# Reshaping a nanobody against a DUF4440 protein

The starting design is a nanobody modelled against a DUF4440 domain-containing protein from Alphaproteobacteria, with all three of its binding loops (CDR1, CDR2 and CDR3) on the target. All structures and binding outcomes here come from computation, and none has been measured.

Target sequence: MTNATKEEIIALETSYWEAMKRKDGQRTSQLSGKTSLTTGMRGVTTISKDKMGKMTEDGHWTLESYEFDDVEVVTPAPDVAIIAYTVKQKVTMDGKKQELHAADSSTWVRGANGWECHAHSEAFLQDGKSA

Starting nanobody: QVQLQESGGGLVQAGGSLRLSCAASGYTVRLARNAWYRQAPGKEREFVAAINYLGDTDYADSVKGRFTISRDNAKNTVYLQMNSLKPEDTAVYYCAAWVRERGPPTSYWGQGTQVTVSS

Predicted complex (target, then binder):
């Protein structure tokens, strides 16, 4: 058994973002562990597989497009991969278009049902704006 | 347990000023999209103002130049300064936030605060 390739892990992360773009909660649930950790604007939270799917379907936004950059992957074991990247995303929230820019990471673990995301962290970036 | 609590509403004469506050908990105001909406009797809820994580602001045409949205990140509080008030501004004002754990945000709303502008 060999470690996952960078390309395989990018494909997993991309699959999640494509599912968000399609509002495909079945797919985001499938790609998520039974529970997963998040860090971000709510601090630290845990999200069930079922809630992940419902949030994707029921979210009050549209993900119009996204672009990854600065992608790095580490594979500390054949069944573990960690990806980090920056992402620029164009979204419509509340009828208003916005651009978001963040540094994100995900931890993927290979289980009996395939790869599942067990942790996701997001840090928003300030592009060209004074703090 | 995202919670939003508005305060500062009341009765004011036309031409007067009022400042609304929205105390937020369960998320970091600086990182979210925060907004004010209002609803007059018999009308649909309408957008008033928003501030995003970059500090960019947006306003409904009917309030531009009179209303200012701001935030105090240390107090995790969003404000709406309302100047040159008109009877048409009479409404229940709601604080709203778009907060995400992962992916699509969920909208959260306060209970509202009444603003009444007498002629």
């Amino acid at each position: 058994m060999t470690n996952a390739t960078k390309e395989e892990i990018i494909a997993l992360e991309t699959s999640y973002w494509e599912a968000m773009k399609r509002k495909d909660g079945q797919r985001t649930s499938q790609l998520s562990g039974k529970t997963s950790l998040t860090t971000g604007m709510r601090g630290v939270t845990t999200i069930s597989k079922d809630k992940m799917g419902k949030m994707t379907e029921d979210g009050h936004w549209t993900l119009e497009s996204y672009e990854f950059d600065d992608v790095e992957v580490v594979t500390p074991a054949p069944d573990v991969a960690i990806i980090a990247y920056t992402v620029k995303q164009k979204v419509t929230m509340d009828g208003k278009k916005q651009e978001l820019h963040a540094a994100d990471s995900s931890t993927w673990v290979r289980g009996a049902n395939g790869w599942e995301c067990h942790a996701h962290s997001e840090a928003f970036l300030q592009d060209g704006k004074s703090a | 347990q995202v919670q939003l609590q508005e305060s500062g509403g009341g009765l004011v004469q036309a031409g007067g000023s009022l400042r609304l506050s929205c105390a937020a908990s369960g998320y970091t105001v600086r990182l979210a999209r925060n907004a004010w909406y209002r609803q007059a009797p018999g009308k649909e809820r309408e957008f008033v103002a928003a501030i995003n994580y970059l500090g960019d602001t947006d306003y409904a045409d009917s309030v531009k130049g009179r209303f200012t949205i701001s935030r105090d990140n240390a107090k995790n509080t969003v404000y709406l300064q309302m100047n040159s008030l008109k009877p048409e501004d009479t409404a229940v004002y709601y604080c709203a936030a778009w907060v995400r754990e992962r992916g699509p945000p969920t909208s959260y709303w306060g209970q509202g605060t009444q603003v009444t502008v007498s002629s």

Residues are numbered sequentially along each chain, without an antibody numbering scheme. CDR1 lies along the target loop carrying Met41 and Arg42. CDR2 meets target Leu100 and Phe124 and forms salt bridges with Lys96 and Lys129. CDR3 spreads across a broad surface that includes target Glu13, Tyr16, Trp61, Met93 and Glu122. Each round mutates the best design so far and is judged against it.

## Round 1: Gly26Glu + Glu101Ile

With Gly26Glu + Glu101Ile, predicted affinity falls. In CDR1, Glu26 keeps the backbone hydrogen bond to target Arg42 and adds a salt bridge to it. In CDR3, Ile101 gives up the glutamate's salt bridges to target Arg42 and Lys51, settling against Thr38, Ile47 and Met55. The lost charge pairs may outweigh the new contacts, though neither mutation is tested alone. The starting design stays.

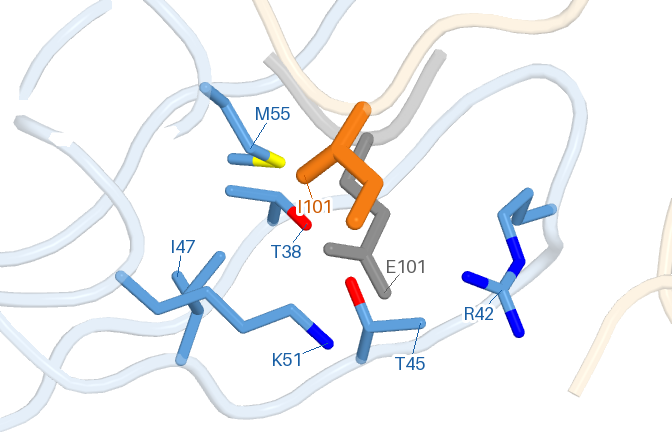
Glu101Ile among target Thr38, Arg42, Ile47, Lys51 and Met55, with the old side chain gray, the new one orange and target residues blue. Throughout, dashed lines are the polar contacts of just the one model drawn; a bond that most other predictions lack is treated as absent in the text.

## Round 2: Arg100Thr

Arg100Thr brings a predicted gain. This CDR3 position loses its salt bridge to target Glu122 but still rests against Met41. Nearby, binder Trp98 and Glu101 gain hydrogen bonds to target Asp94 and Thr45, respectively, while other polar links to Asp94 and Lys129 disappear. The contacts offer no simple explanation, but a compact side chain may let the loop settle more comfortably. Thr100 is carried forward.

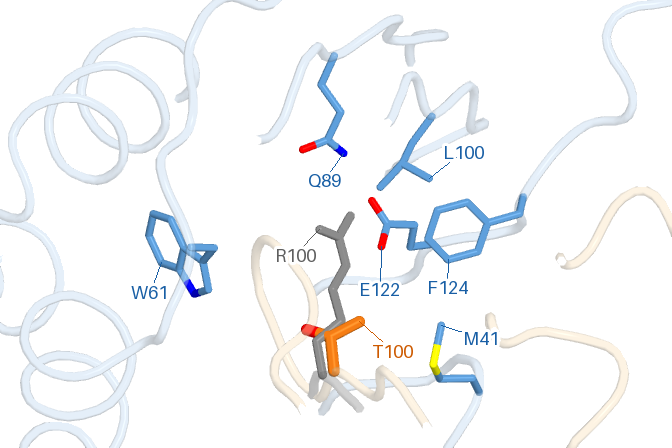
Arg100Thr beside target Met41, Gln89, Glu122 and Phe124.

## Round 3: Tyr27Glu

Tyr27Glu causes a large predicted loss. The CDR1 tyrosine only grazes target Met41 and Arg42, and the variant cannot be placed reliably on the target, so its contacts are unknown. Perhaps the aromatic ring supports the shape of the loop in a way that glutamate cannot.

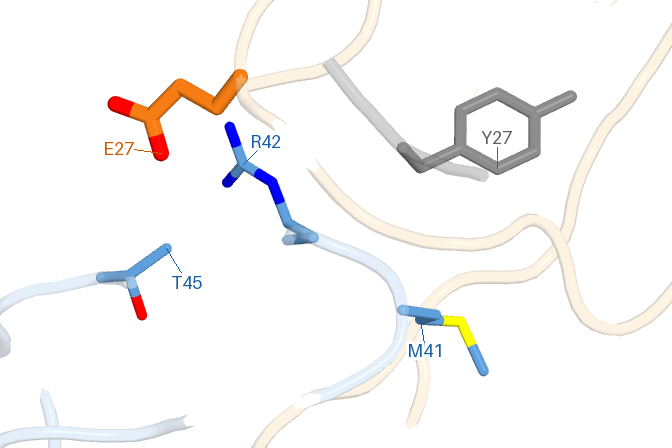
Tyr27Glu, overlaid on the earlier design's pose, near target Met41, Arg42 and Thr45.

## Round 4: Tyr53Asp

After Tyr53Asp, predicted affinity falls sharply. In CDR2, Tyr53 leans on target Phe124 and hydrogen-bonds to the backbone of His101. Aspartate loses that bond and hardly reaches Phe124. A short, charged group is probably a poor substitute for a ring that covers a nonpolar surface.

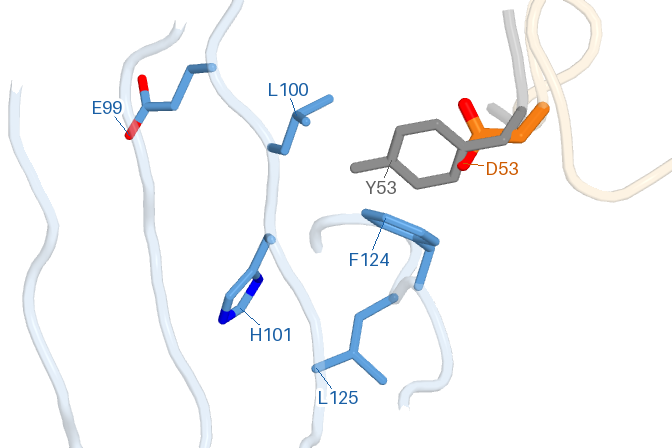
Tyr53Asp with target Leu100, His101, Phe124 and Leu125.

## Round 5: Pro105Val

Pro105Val gives a large predicted loss. In the best design so far, this CDR3 proline sits against target Met93 and Leu100. Valine instead contacts target Trp61 and makes a backbone hydrogen bond to it. Both side chains are small and nonpolar, so the cost may lie in losing proline's ring, which restricts the backbone and offers a distinctive packing shape.

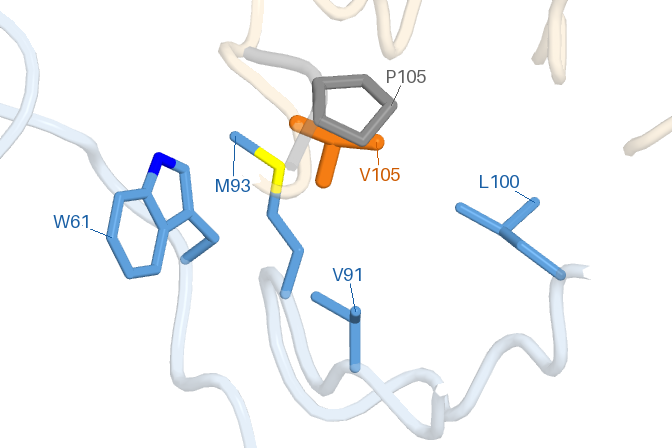
Pro105Val next to target Trp61, Val91, Met93 and Leu100.

## Round 6: Pro104Met + Thr106Leu

With Pro104Met + Thr106Leu, predicted affinity rises. In CDR3, Pro104 touches target Trp61 and Val91, whereas methionine reaches a largely nonpolar patch formed by Met20, Met55, Thr56 and Trp61. Binder Thr106 only brushes target His60, while leucine joins the packing on Met55.

Burying more hydrophobic surface plausibly explains the gain, although this round cannot divide the credit. Both mutations join Thr100 in the best design so far.

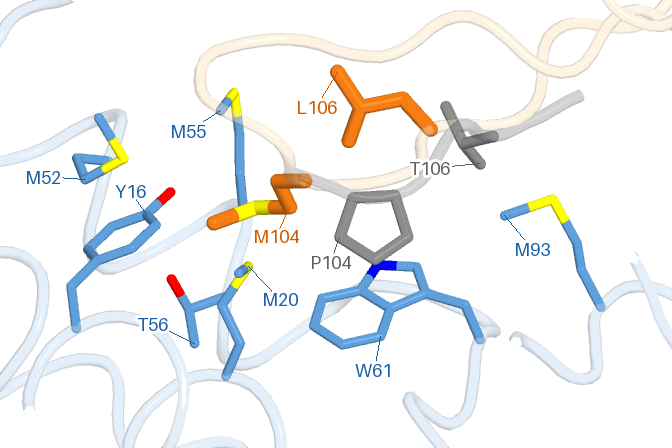
Pro104Met + Thr106Leu with target Met20, Met55, Thr56 and Trp61.

## Round 7: Met104Phe

Met104Phe leads to a predicted loss. Phenylalanine keeps all of methionine's partners and adds target Tyr16 and Met52, but neighboring binder Gly103 loses its backbone hydrogen bond to target Gln89. The rigid ring may displace the loop where flexible methionine adapts. Touching more residues does not ensure a better fit.

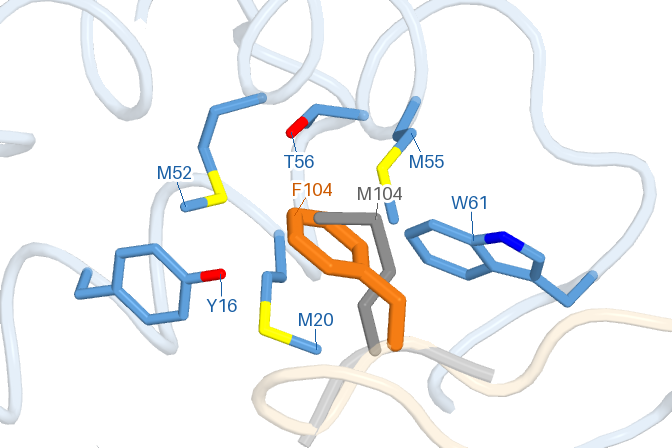
Met104Phe among target Tyr16, Met20, Met52, Met55, Thr56 and Trp61.

## Round 8: Met104Pro

Met104Pro restores the original residue, and predicted affinity falls steeply. Proline returns to target Trp61 and Val91, giving up Met20, Met55 and Thr56. Because binder Leu106 remains, this reversal shows that Met104 matters in its own right, probably through its reach into the patch on the target's helices. Met104 stays.

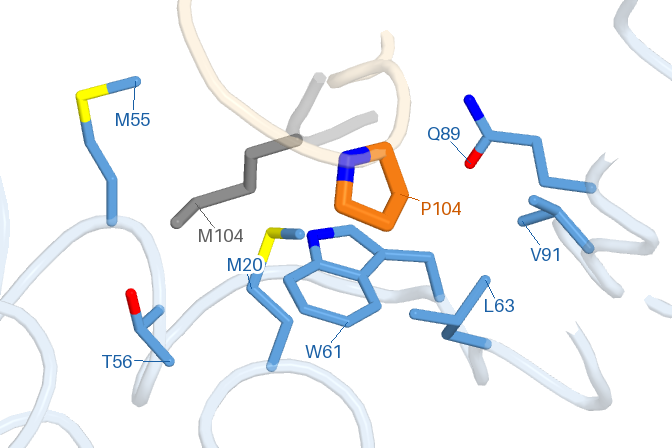
Met104Pro beside target Met20, Met55, Thr56, Trp61 and Val91.

## Round 9: Asp58Asn + Thr100Ser

The pair Asp58Asn + Thr100Ser produces a predicted loss. In CDR2, neutral Asn58 loses the salt bridge to target Lys96 and finds no lasting partner. Binder Thr100 by now hydrogen-bonds to target Glu122 as well as touching Met41; serine does both and also meets Phe124. The missing charge pair is a likely cause, but CDR3 also loses backbone bonds to target Gln89 and Trp61, so either mutation could contribute.

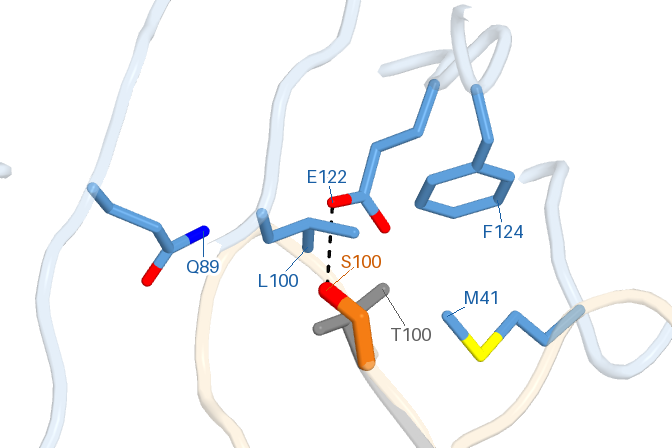
Thr100Ser with target Met41, Gln89, Glu122 and Phe124.

## Round 10: Leu54Asn

With Leu54Asn, predicted affinity falls. The CDR2 leucine lies against target Gln126 and makes a backbone hydrogen bond to Lys129. Asparagine only skims both, and adjacent binder Tyr53 loses its packing on target Phe124. Leucine's nonpolar bulk may help seat this stretch of the loop.

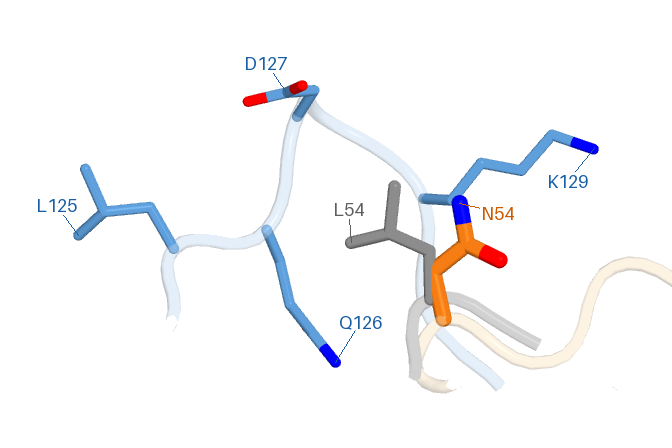
Leu54Asn near target Leu125, Gln126, Asp127 and Lys129.

## Round 11: Trp98Gln + Arg102Phe

Trp98Gln + Arg102Phe, both in CDR3, results in a predicted loss. Tryptophan spans target Val91, Met93, Gln98 and Leu100. Glutamine retains only the Met93 packing, though it hydrogen-bonds to target Asp94 and Gln98.

Binder Phe102 adds contacts with target Thr38, Ile47 and Cys117, but lacks arginine's salt bridge to Glu13 and hydrogen bonds to Ser106 and His120. Either exchange may be a mismatch: a polar group on a mostly nonpolar surface, or a nonpolar ring among polar partners.

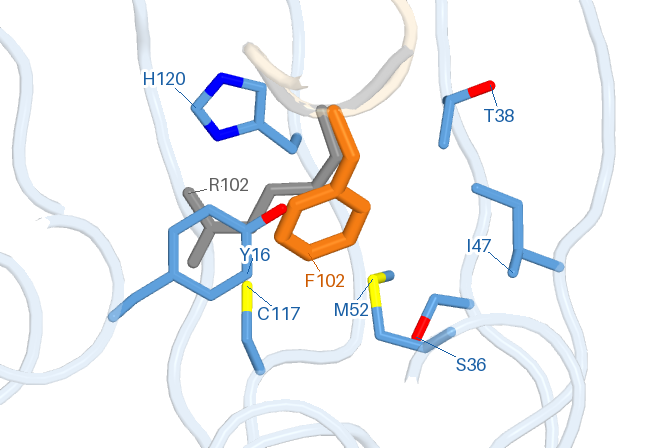
Arg102Phe among target Tyr16, Thr38, Ile47, Met52, Cys117 and His120.

## Round 12: Leu31Met + Leu54Ile

When Leu31Met + Leu54Ile is introduced, predicted affinity falls. In CDR1, Met31 touches target Met41 and Phe124 just as leucine does. Binder Ile54 stays on target Gln126 but loses the backbone bond to Lys129, and binder Thr100 slips off target Met41. Both mutations preserve hydrophobicity, which suggests that shape matters at one or both sites.

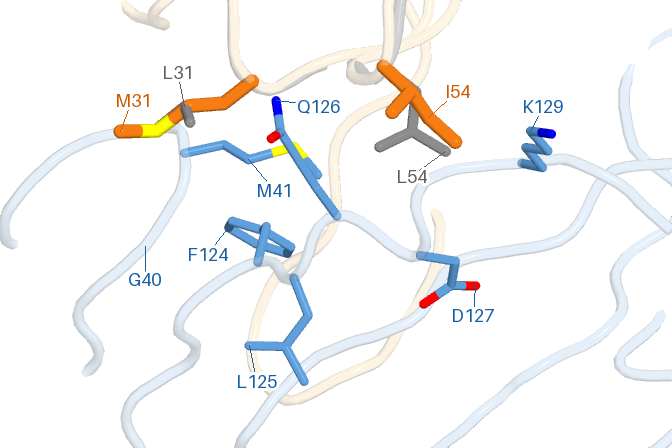
Leu31Met + Leu54Ile with target Met41, Phe124, Gln126 and Lys129.

## Round 13: Leu31Phe + Thr100Lys

Leu31Phe + Thr100Lys yields a predicted loss. Binder Phe31 keeps leucine's partners, while Lys100 forms a salt bridge with target Glu122 and a hydrogen bond with Gln89. Meanwhile, CDR2 loses its packing on target Phe124 and its salt bridge to Lys129, perhaps because the larger residues crowd the interface. As in round 2, the design with a salt bridge to Glu122 fares worse, though here Phe31 may be responsible.

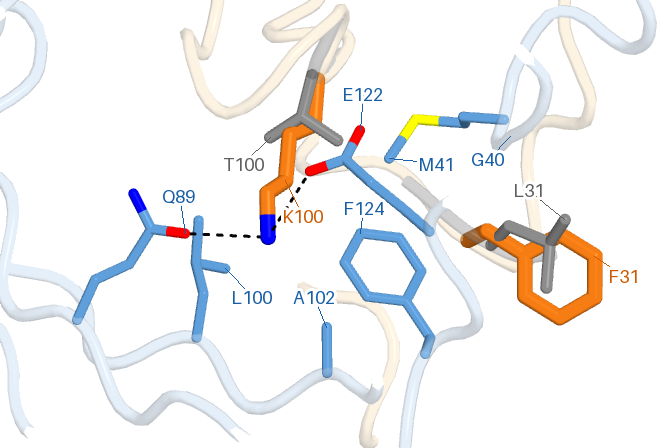
Leu31Phe + Thr100Lys beside target Met41, Gln89, Glu122 and Phe124.

## Round 14: Tyr53Phe + Arg102Tyr

With Tyr53Phe + Arg102Tyr, predicted affinity falls. Lacking a hydroxyl, binder Phe53 stays on target Phe124 but loses the hydrogen bonds to the backbone of His101 and Leu125. Binder Tyr102 hydrogen-bonds to target Glu13 and Ser106, yet cannot reproduce arginine's salt bridge and drops the bond to His120. The loss may reflect the missing hydroxyl, the missing charge or both.

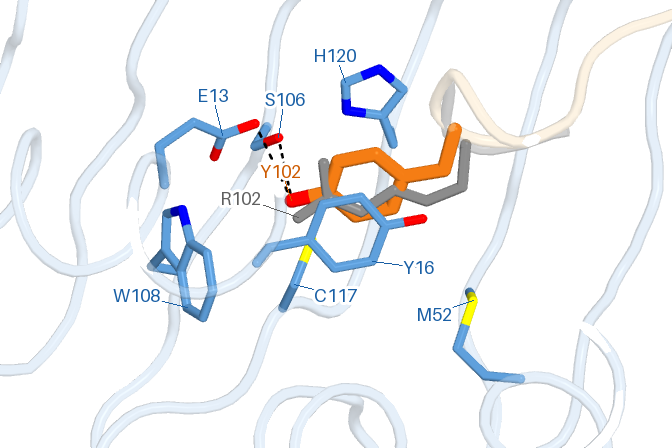
Arg102Tyr with target Glu13, Tyr16, Ser106, Cys117 and His120.

## Round 15: Trp98Lys

The outcome of Trp98Lys is a predicted loss. Lysine still lies along target Met93 and Gln98 but no longer covers Val91 and Leu100. Glutamine gives up the same nonpolar partners in round 11, and this single mutation supports the idea that the surface suits tryptophan's broad ring.

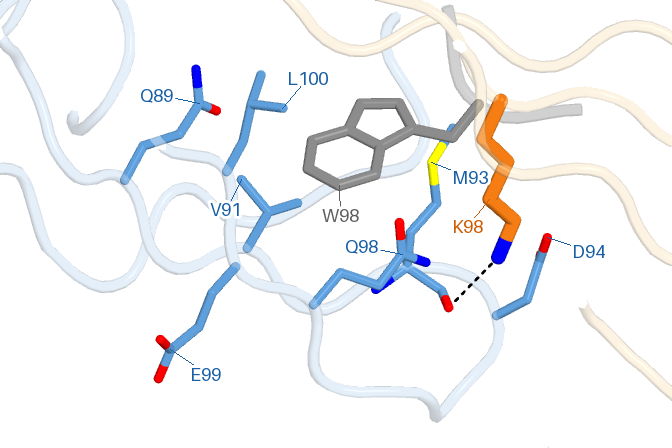
Trp98Lys next to target Val91, Met93, Gln98 and Leu100.

## Round 16: Val99Ile + Pro105Ala

After Val99Ile + Pro105Ala, predicted affinity falls. In CDR3, Ile99 keeps valine's contacts with target Met41 and Arg42. Binder Ala105 retains the packing and backbone bond that proline now makes with target Trp61, but loses Val91 and Met93. Together with round 5, this points to proline's removal as the likelier cause.

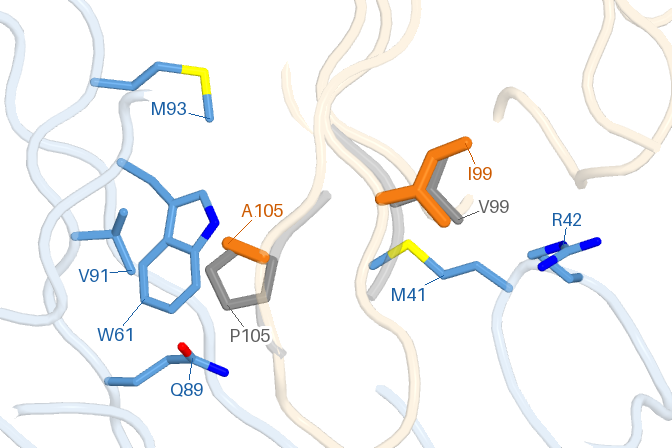
Val99Ile + Pro105Ala with target Met41, Arg42, Trp61, Val91 and Met93.

## Round 17: Thr28Asn

Thr28Asn leaves predicted affinity essentially unchanged. This CDR1 position holds target Met41 through a hydrogen bond between the two backbones, which asparagine preserves. That probably explains the tolerance. With no clear gain, Thr28 stays.

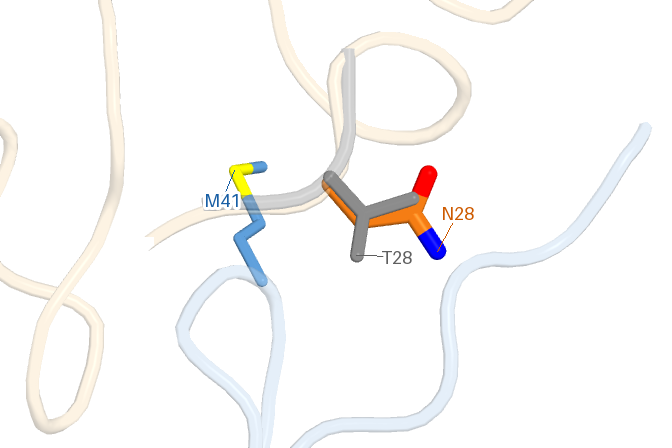
Thr28Asn beside target Met41.

## The final design and what the target wants

The best design overall comes from round 6 and carries Arg100Thr + Pro104Met + Thr106Leu. It shows a large predicted gain over the start, and its interface is modelled with confidence.

Final nanobody: QVQLQESGGGLVQAGGSLRLSCAASGYTVRLARNAWYRQAPGKEREFVAAINYLGDTDYADSVKGRFTISRDNAKNTVYLQMNSLKPEDTAVYYCAAWVTERGMPLSYWGQGTQVTVSS

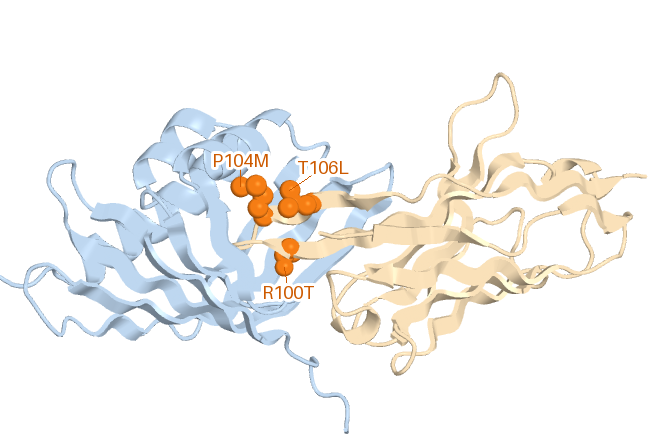
The final complex, with the target pale blue, the binder pale orange and the side chains from Arg100Thr + Pro104Met + Thr106Leu as orange spheres.

The predictions favor a CDR3 that covers the target's nonpolar surfaces with well-matched shapes. Flexible Met104 reaches target Met20, Met55 and Trp61, while rigid Pro105 and broad Trp98 cover the area around target Val91 and Met93. Binder Leu106 adds packing, although its separate benefit is unproven. At binder position 100, compact threonine is preferred to arginine.

The favored designs also keep binder Arg102, Glu101 and Asp58 paired with target Glu13, Arg42 and Lys96, respectively, though the evidence for each comes from double mutations. In CDR2, the predictions favor aromatic, hydrogen-bonding Tyr53 and nonpolar Leu54. In CDR1, they favor Tyr27 despite its modest contact, while position 28 accepts threonine or asparagine.

The changes they disfavor are charged replacements for the aromatic residues at binder positions 27, 53 and 98, removal of Pro105, and proline or phenylalanine at 104. An added salt bridge or contact appears to be no guarantee of a predicted gain, so each should be weighed against what the rest of the interface gives up.